# Substitutions in a minibinder against a Rhodospirillales cation transporter

The target is a cation transporter from Rhodospirillales.

Target sequence: MTLLRFAACLRVAHHIPGRIRLGVAGGAEQPEWGDDPLGKARRFSQALTGVSGIRSVRLNPLARSCTVEYDPSAIPPAAWQDLLSGTGSAAADKLRAIFLAAESAAAKG

Starting binder sequence: SLEELLRELFSNIFSLLSEYERRKREKEEEGEGEGGFSEEEEEEMIDVIRMYFIMIITVIIKLNN

Predicted structure:
């Protein structure tokens, strides 16, 4: 599965129910940029801020990590590990469904 | 493709993180107000990097059928 290649670059650094810290691994410096990195960010700017069950997304750039606070009643804690490892599970399906619903809501709003 | 987009997003976030670390290191060595990294510029860069994290998570979710 192609996703498994990228899962090695994104790791769970710390996880308790309701709070997951995701780190970017593979830290060799990249010598080149694409032409329009800010424009690409703008094209995808609404994804997680409208997701039901996500309370905040906080970046810690010196730690190369992002902390996502979420409602563990809405998103089972196991969903994150299952999704990132490529494991199919009911928990991962719930997280996927929440993101798809948020994407639909963002398109309307 | 979504795979190409994801590879590009990782490349870009690595570059942005490296640049943030470089500017932050310069600010600390020179003291506040030096090095060309104001609090406003820092917040803008943090917002862009956060958006790349969000985009990476979203694309991973879409790729995992």
């Amino acid at each position: 599965m192609t996703l498994l290649r990228f899962a090695a670059c994104l790791r769970v650094a710390h996880h308790i129910p309701g709070r997951i810290r995701l780190g970017v691994a593979g830290g060799a410096e990249q010598p080149e940029w694409g032409d329009d990195p800010l424009g690409k960010a703008r094209r995808f700017s609404q994804a997680l801020t409208g997701v039901s069950g996500i309370r905040s997304v906080r970046l810690n750039p010196l730690a190369r990590s992002c902390t996502v606070e979420y409602d563990p009643s809405a998103i089972p804690p196991a969903a994150w590990q299952d999704l990132l490892s490529g494991t199919g599970s009911a928990a991962a399906d719930k997280l996927r469904a929440i993101f798809l619903a948020a994407e639909s809501a963002a398109a309307k709003g | 493709s979504l795979e190409e987009l994801l590879r590009e997003l990782f490349s870009n976030i690595f570059s942005l993180l490296s640049e943030y670390e470089r500017r932050k290191r310069e600010k600390e060595e020179e003291g506040e107000g030096e090095g060309g990294f104001s609090e406003e510029e820092e917040e803008e860069m943090i917002d862009v990097i956060r958006m790349y994290f969000i985009m990476i998570i979203t694309v991973i979710i879409k790729l995992n059928n």

All structures and binding outcomes here are computational predictions, and none has been measured.

## Candidate 1: D47->E and I61->A

Both substitutions fall in the binder's helix 2, where D47 has no steady partner and I61 rests against target L83, R96 and F99. The predicted consequence is strengthened binding, and this candidate becomes the parent sequence.

A61 gives up target F99 but keeps L83 and R96, and its backbone now hydrogen-bonds to R96. A smaller side chain may let the helix end settle closer, though E47, despite lacking a steady contact, could share the credit.

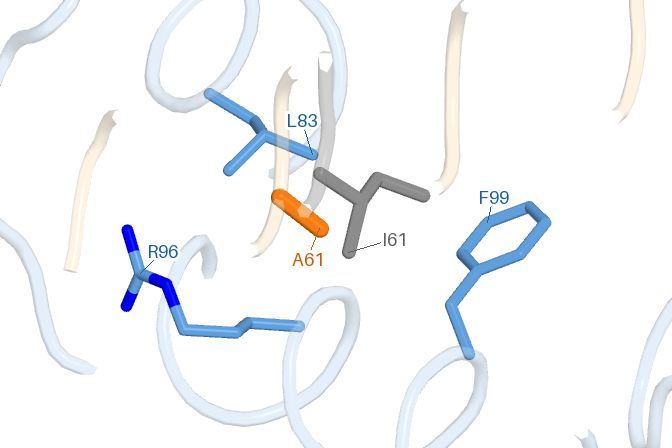
I61->A with the old side chain in gray, the new one in orange and target L83, R96 and F99 in blue. The close-ups each come from a single predicted structure, whose polar contacts are dashed; the text goes by what most predictions agree on, which may be fewer bonds.

## Candidate 2: E8->R, F10->W and K62->I

In helix 1, E8 forms a salt bridge with target K40, and F10 sits on target F6, C9 and L10. In helix 2, K62 touches target L100 and pairs with E103. After these substitutions, the binder is predicted to bind far more loosely, so the parent sequence stays.

No reliable pose emerges. Both salt bridges are presumably lost, and tryptophan may be too large for the F10 site.

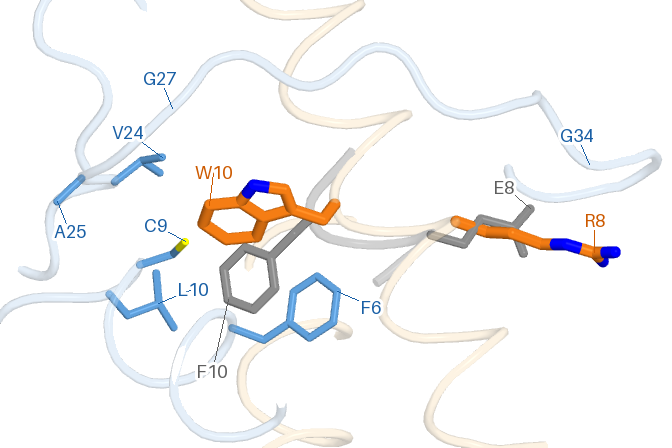
F10->W and E8->R, with target residues including F6, C9, L10 and V24.

## Candidate 3: L17->F, I46->W and M55->L

Binder L17 lies against target P61 and R64, I46 against target L59 and P61, and M55 against target A41 and F44. The computed verdict is reduced binding, and nothing is kept.

The binder's placement is uncertain. Two larger rings might crowd target P61, but their effect cannot be separated from that of L55.

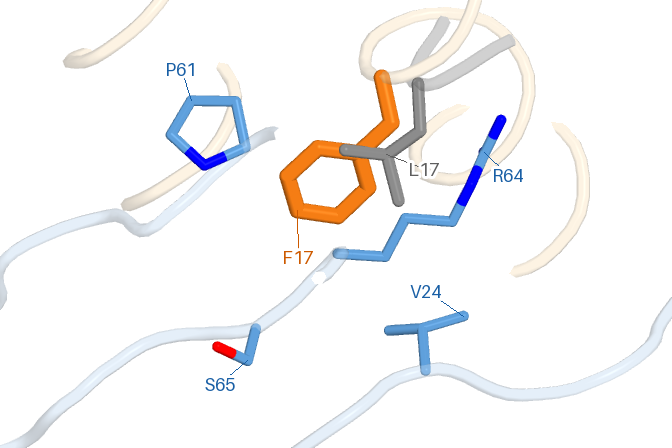
L17->F beside target V24, P61, R64 and S65.

## Candidate 4: R7->Q, Y52->W and A61->Q

Binder R7 leans on target F6, Y52 grazes target P37, K40 and A41, and A61 fits against target L83 and R96. Predicted binding strength for this variant is far lower than for the parent sequence, which is retained.

Without a trustworthy pose, one can only suspect bulk: glutamine could disturb the backbone hydrogen bond to target R96, and tryptophan may not fit at position 52.

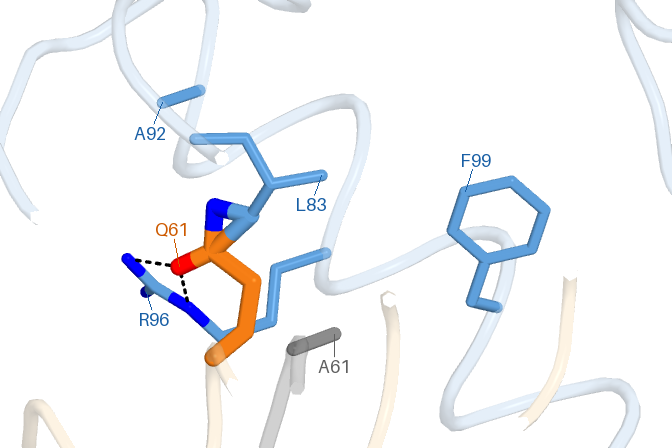
A61->Q among target L83, A92, R96 and F99.

## Candidate 5: L16->F, L17->P and I46->V

Binder L16 touches target W33 and P37, while L17 and I46 flank target P61, reaching R64 and L59 respectively. This set is computed to bind the target much more weakly and is dropped.

The complex is poorly defined. Proline is the natural suspect, since it removes a backbone hydrogen bond within helix 1, but it is not tested alone.

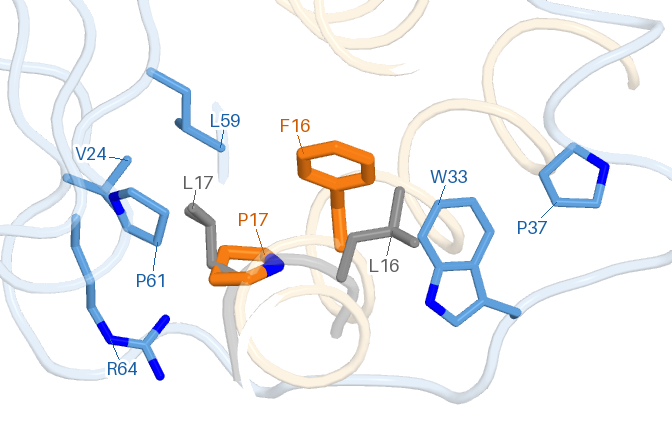
L17->P and L16->F, with target residues including W33, P37, P61 and R64.

## Candidate 6: L6->E, N12->V and S15->Y

Along helix 1, L6 contacts target F6, while N12 brushes target W33 and S15 rests on it. Should these substitutions be adopted, the target is expected to be held more weakly, so the parent sequence stands.

The new contacts cannot be read with confidence. Glutamate is a poor partner for a phenyl ring, and tyrosine may need more room than position 15 offers.

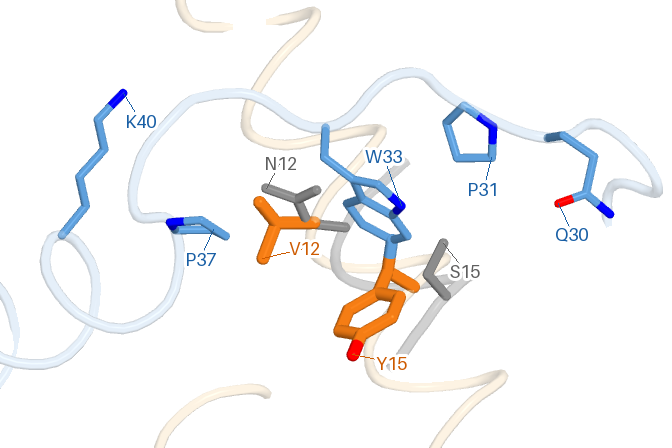
S15->Y and N12->V near target Q30, P31, W33, P37 and K40.

## Candidate 7: L17->E and T58->S

Binder L17 covers target P61 and R64, and T58 in helix 2 touches target E103. The modelled consequence is greatly weakened binding, and neither substitution is kept.

No dependable pose is available. Although glutamate could in principle pair with target R64, both substitutions remove nonpolar surface, which may matter more.

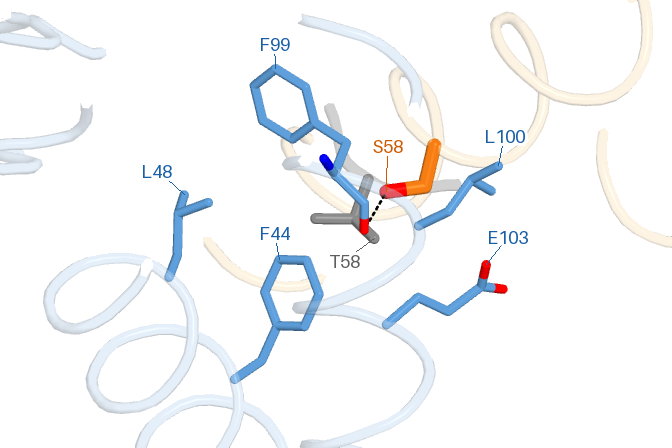
T58->S with target F44, L48, F99, L100 and E103.

## Candidate 8: R7->M and I57->F

Binder R7 lies along target F6, and I57 nestles against target L22 and F99. After the two substitutions, the binder is predicted to bind more loosely, leaving the parent sequence in place.

The binding geometry is unresolved. A phenyl ring may overfill the hydrophobic site at position 57, though M7 could also contribute.

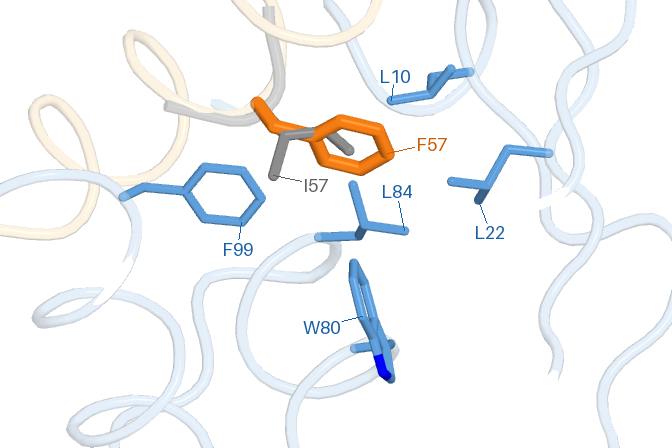
I57->F among target L10, L22, W80, L84 and F99.

## Candidate 9: Y20->F and I60->A

Binder Y20 rests on target P61 and L62, and I60, late in helix 2, on target L84. The predicted verdict is reduced binding, so both are set aside.

There is no firm pose to inspect. Alanine probably falls short of target L84, and the loss of the tyrosine hydroxyl may carry its own cost.

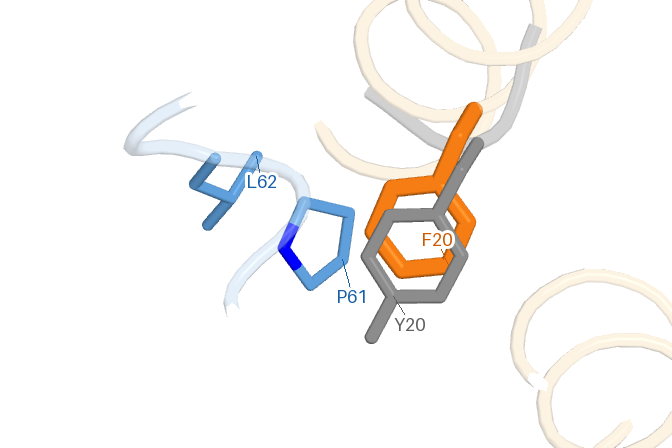
Y20->F next to target P61 and L62.

## Candidate 10: S15->A, I54->M and L63->I

Binder S15 touches target W33, I54 meets target L48 and V57, and L63 has no lasting contact. Modelled binding strength is higher than for the parent sequence, and all three substitutions are carried forward.

A15 adds target P31, and I63 finds target L3. M54 keeps the old partners and extends to target F44 and F99, while binder F53 gains target G23 and R64. Methionine's long, flexible chain plausibly fills this hydrophobic site better, but every substitution adds packing, so none takes sole credit.

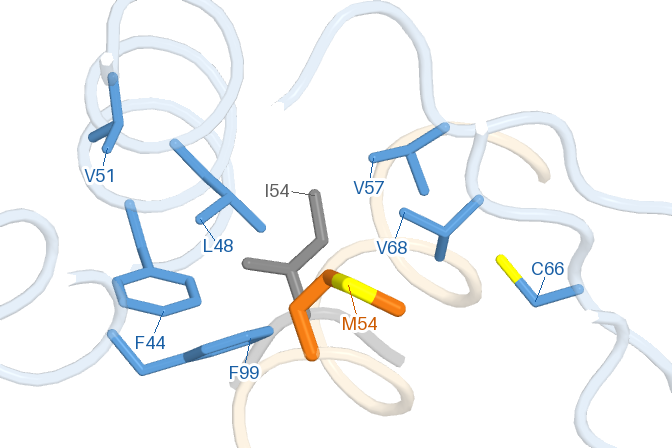
I54->M among target residues including F44, L48, V57 and F99.

## Candidate 11: F10->I, F14->E and M54->I

Binder F10 covers target F6, C9 and L10, F14 lies over target V24, A25 and G26, and M54 contacts target F44, L48, V57 and F99. The computed result is weaker binding, and the parent sequence is unchanged.

I10 retains only target C9. E14 trades the ring's contacts for packing against target A28 and P31 and hydrogen bonds to the backbone of G27 and A28. Since I54 keeps the methionine's partners, the lost aromatic packing seems the likelier cause.

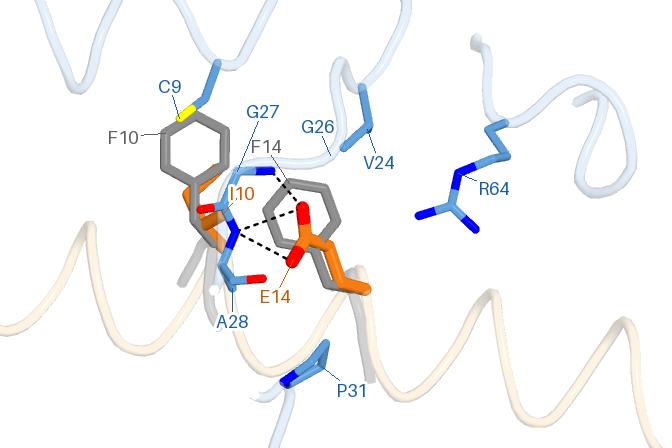
F14->E and F10->I, with target residues including C9, V24, G27, A28 and P31.

## Candidate 12: Y20->H and E47->D

Binder Y20 sits on target P61 and L62, while E47 only skims target R42 and S45. Should this pair be adopted, the target is predicted to be held far more weakly, so it is rejected.

H20 keeps target P61 but loses L62, and D47 has no steady partner. Both side chains have less reach, but these modest contact changes do not explain so large a drop.

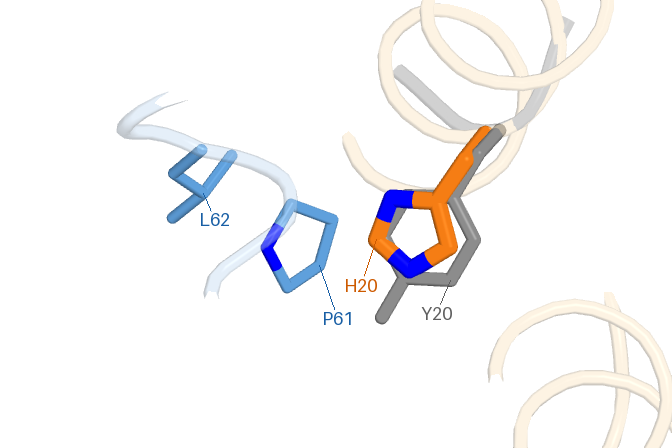
Y20->H beside target P61 and L62.

## Candidate 13: F10->V, F53->N and M54->L

Binder F53 is enclosed by target L10, L22, G23, V24, L59, R64, S65 and C66. Its neighbour M54 reaches target F44, L48, V57 and F99, and F10 meets target F6, C9 and L10. The predicted consequence is severely weakened binding, and the candidate is discarded.

The binder cannot be placed reliably. A small polar amide in the largely hydrophobic F53 pocket is probably costly, although the other substitutions may add to the loss.

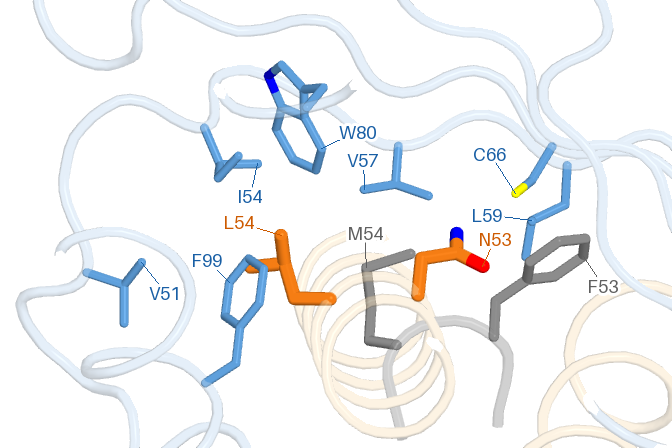
F53->N and M54->L, with target residues including V57, L59, C66 and F99.

## Candidate 14: F10->L, L17->F and R50->K

Binder F10 contacts target F6, C9 and L10, and L17 contacts target P61 and R64. In helix 2, R50 hydrogen-bonds to target S45 and touches V57. After these substitutions, the binder is expected to bind about as before, and the parent sequence is kept.

L10 on the binder holds only target F6 and C9, F17 adds target L59, and K50 touches that leucine while hydrogen-bonding to the backbone of target V57. Elsewhere, binder E8 pairs with target K40, but binder F53 and M54 lose some packing. Gains and losses may cancel. Phenylalanine at 17 appears tolerable here, so it need not have caused the drop in candidate 3.

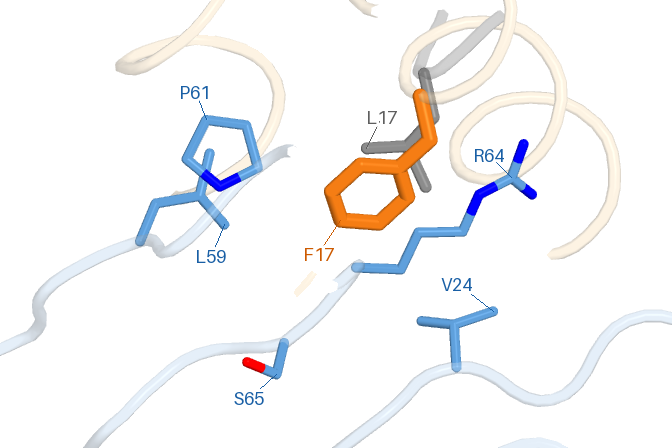
L17->F with target V24, L59, P61, R64 and S65.

## Candidate 15: I13->L, V48->I and R50->E

Binder I13 has no steady contact, V48 touches target L38, and R50 engages target S45 and V57. The computed verdict is improved binding, making this the new parent sequence.

L13 reaches target V24, and I48 adds target P37. E50 lies along target V57, R58 and L59 and hydrogen-bonds to the L59 backbone. A carboxylate suits an exposed backbone amide on a strand, and nearby target R58 may favor its charge, though no salt bridge appears. The added hydrophobic packing could matter just as much.

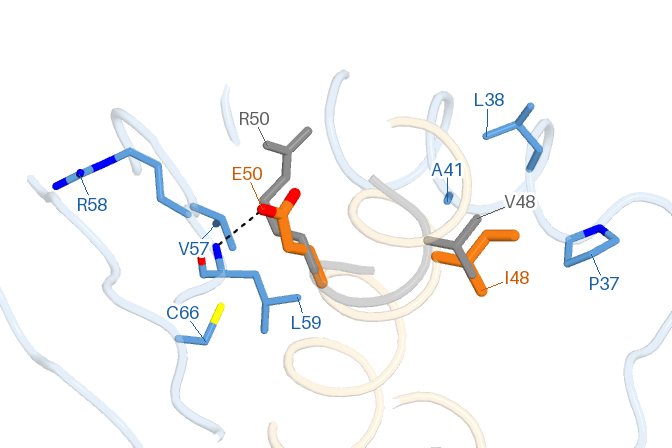
R50->E and V48->I, with target residues including P37, L38, V57, R58 and L59.

## Candidate 16: A15->L and Y20->E

Each of these binder residues rests on a target proline, A15 on P31 and Y20 on P61. Predicted binding strength is far lower than for the parent sequence, so neither substitution survives.

No convincing pose results. Leucine may crowd the target loop, as suspected for tyrosine at 15, and glutamate cannot reproduce an aromatic ring's packing against proline.

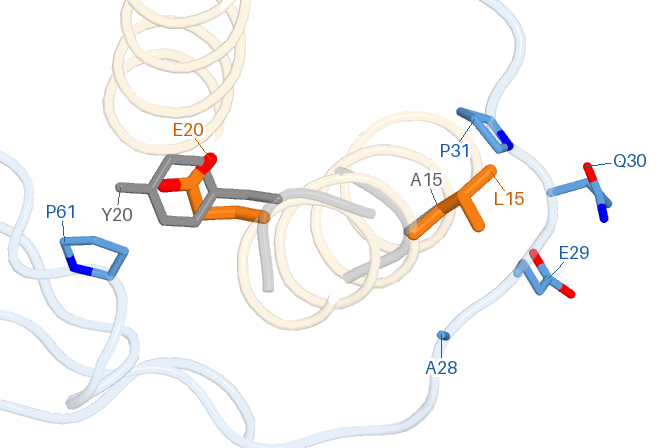
A15->L and Y20->E laid onto the earlier design's pose, with target A28, E29, Q30, P31 and P61.

## Candidate 17: F10->V, Y52->I and M55->W

Binder F10 sits on target F6, C9 and L10, Y52 just brushes target W33, and M55 lies against target K40 and F44. This combination is computed to bind more weakly and is not retained.

The binder shifts on the target. V10 loses target L10, I52 only grazes target A41 and F44, and W55 contacts target L48 and E103 while hydrogen-bonding to the backbone of F44 and Q46. Binder L16 and E44 lose target W33 and L38 respectively. The bulky indole may win its contacts by displacing the rest of the interface.

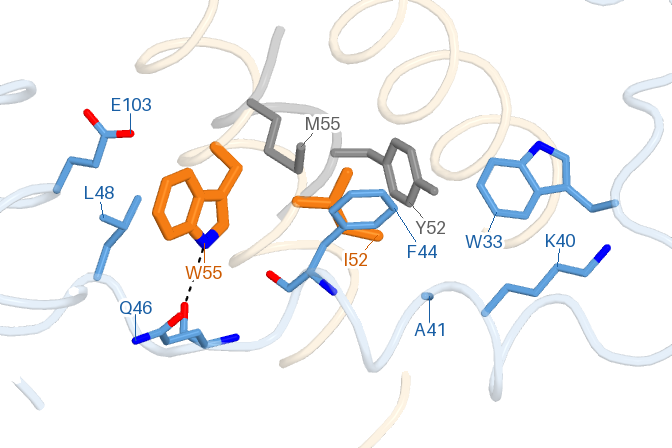
M55->W and Y52->I, with target residues including A41, F44, Q46, L48 and E103.

## Candidate 18: L13->M and M55->G

Binder L13 touches target V24, and M55 covers target K40 and F44. Should both substitutions be adopted, the target is expected to be held more weakly, so the parent sequence remains.

M13 keeps target V24, but G55 scarcely reaches target L48. The pose moves, breaking a salt bridge between binder E47 and target R42, along with contacts to target P37 and L38. Glycine is the likelier culprit, since it removes packing and tends to destabilize helices.

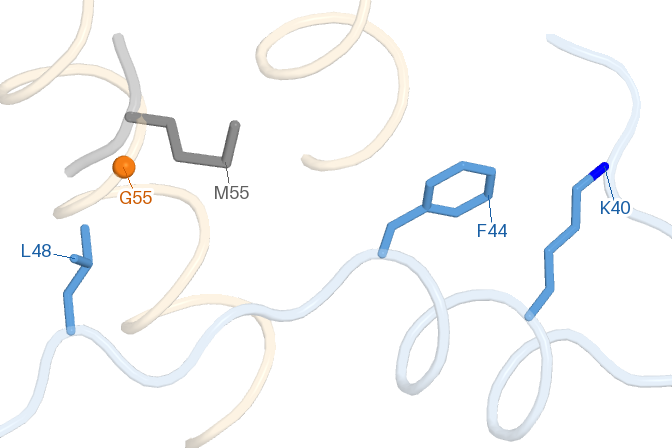
M55->G near target K40, F44 and L48.

## Candidate 19: S18->D and I57->V

Binder S18 hydrogen-bonds to target R64, and I57 contacts target L22 and F99. The predicted consequence is strengthened binding, and both substitutions are kept.

D18 forms a salt bridge with target R64, while V57 keeps target F99 and releases L22. Binder A15 and E50 gain target W33 and C66 respectively, although binder E8 now sits near the like charge of target E32. The new charge pair is a plausible source of the gain, and the smaller valine may also ease the fit.

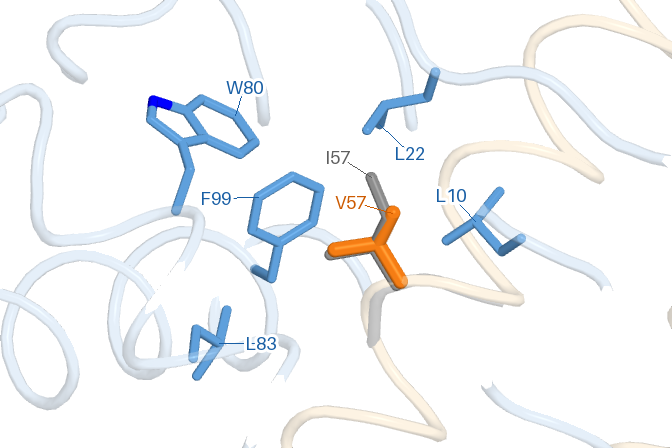
I57->V among target L10, L22, W80, L83 and F99.

## The final design

Candidate 19 is the best overall, with a confidently modelled interface and far better predicted binding than the start. It carries I13->L, S15->A, S18->D, D47->E, V48->I, R50->E, I54->M, I57->V, I61->A and L63->I.

Final binder sequence: SLEELLRELFSNLFALLDEYERRKREKEEEGEGEGGFSEEEEEEMIEIIEMYFMMIVTVIAKINN

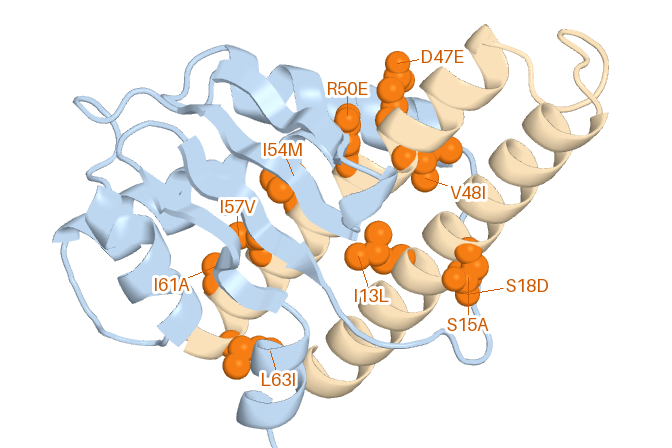
The whole final complex, with the target in pale blue, the binder in pale orange and side chains that differ from the start as orange spheres.

## What this target wants from a binder

Because substitutions come in groups, preferences at single positions are inferences. The predictions favor a hydrophobic face on helix 2, with F53 against target V24, L59 and C66, M54 reaching target F44, L48 and F99, and M51 and M55 over target K40 and F44. Small side chains suit positions 57 and 61, near target F99 and R96.

On helix 1, they favor phenylalanine at 10 (leucine may serve) against target C9 and L10, and at 14 over the target segment from V24 to A28. They also favor alanine at 15, a hydrophobic residue at 17 and tyrosine at 20 against target P61. Around this core, D18 and E21 pair with target R64, E47 with target R42 and K62 with target E103, while E50 hydrogen-bonds to the backbone of target L59.

The predictions disfavor designs with polar replacements at binder positions 14, 17 or 53, proline or glycine at helical contact sites, any of the tested replacements for Y20, or added bulk at 15, 55, 57 or 61.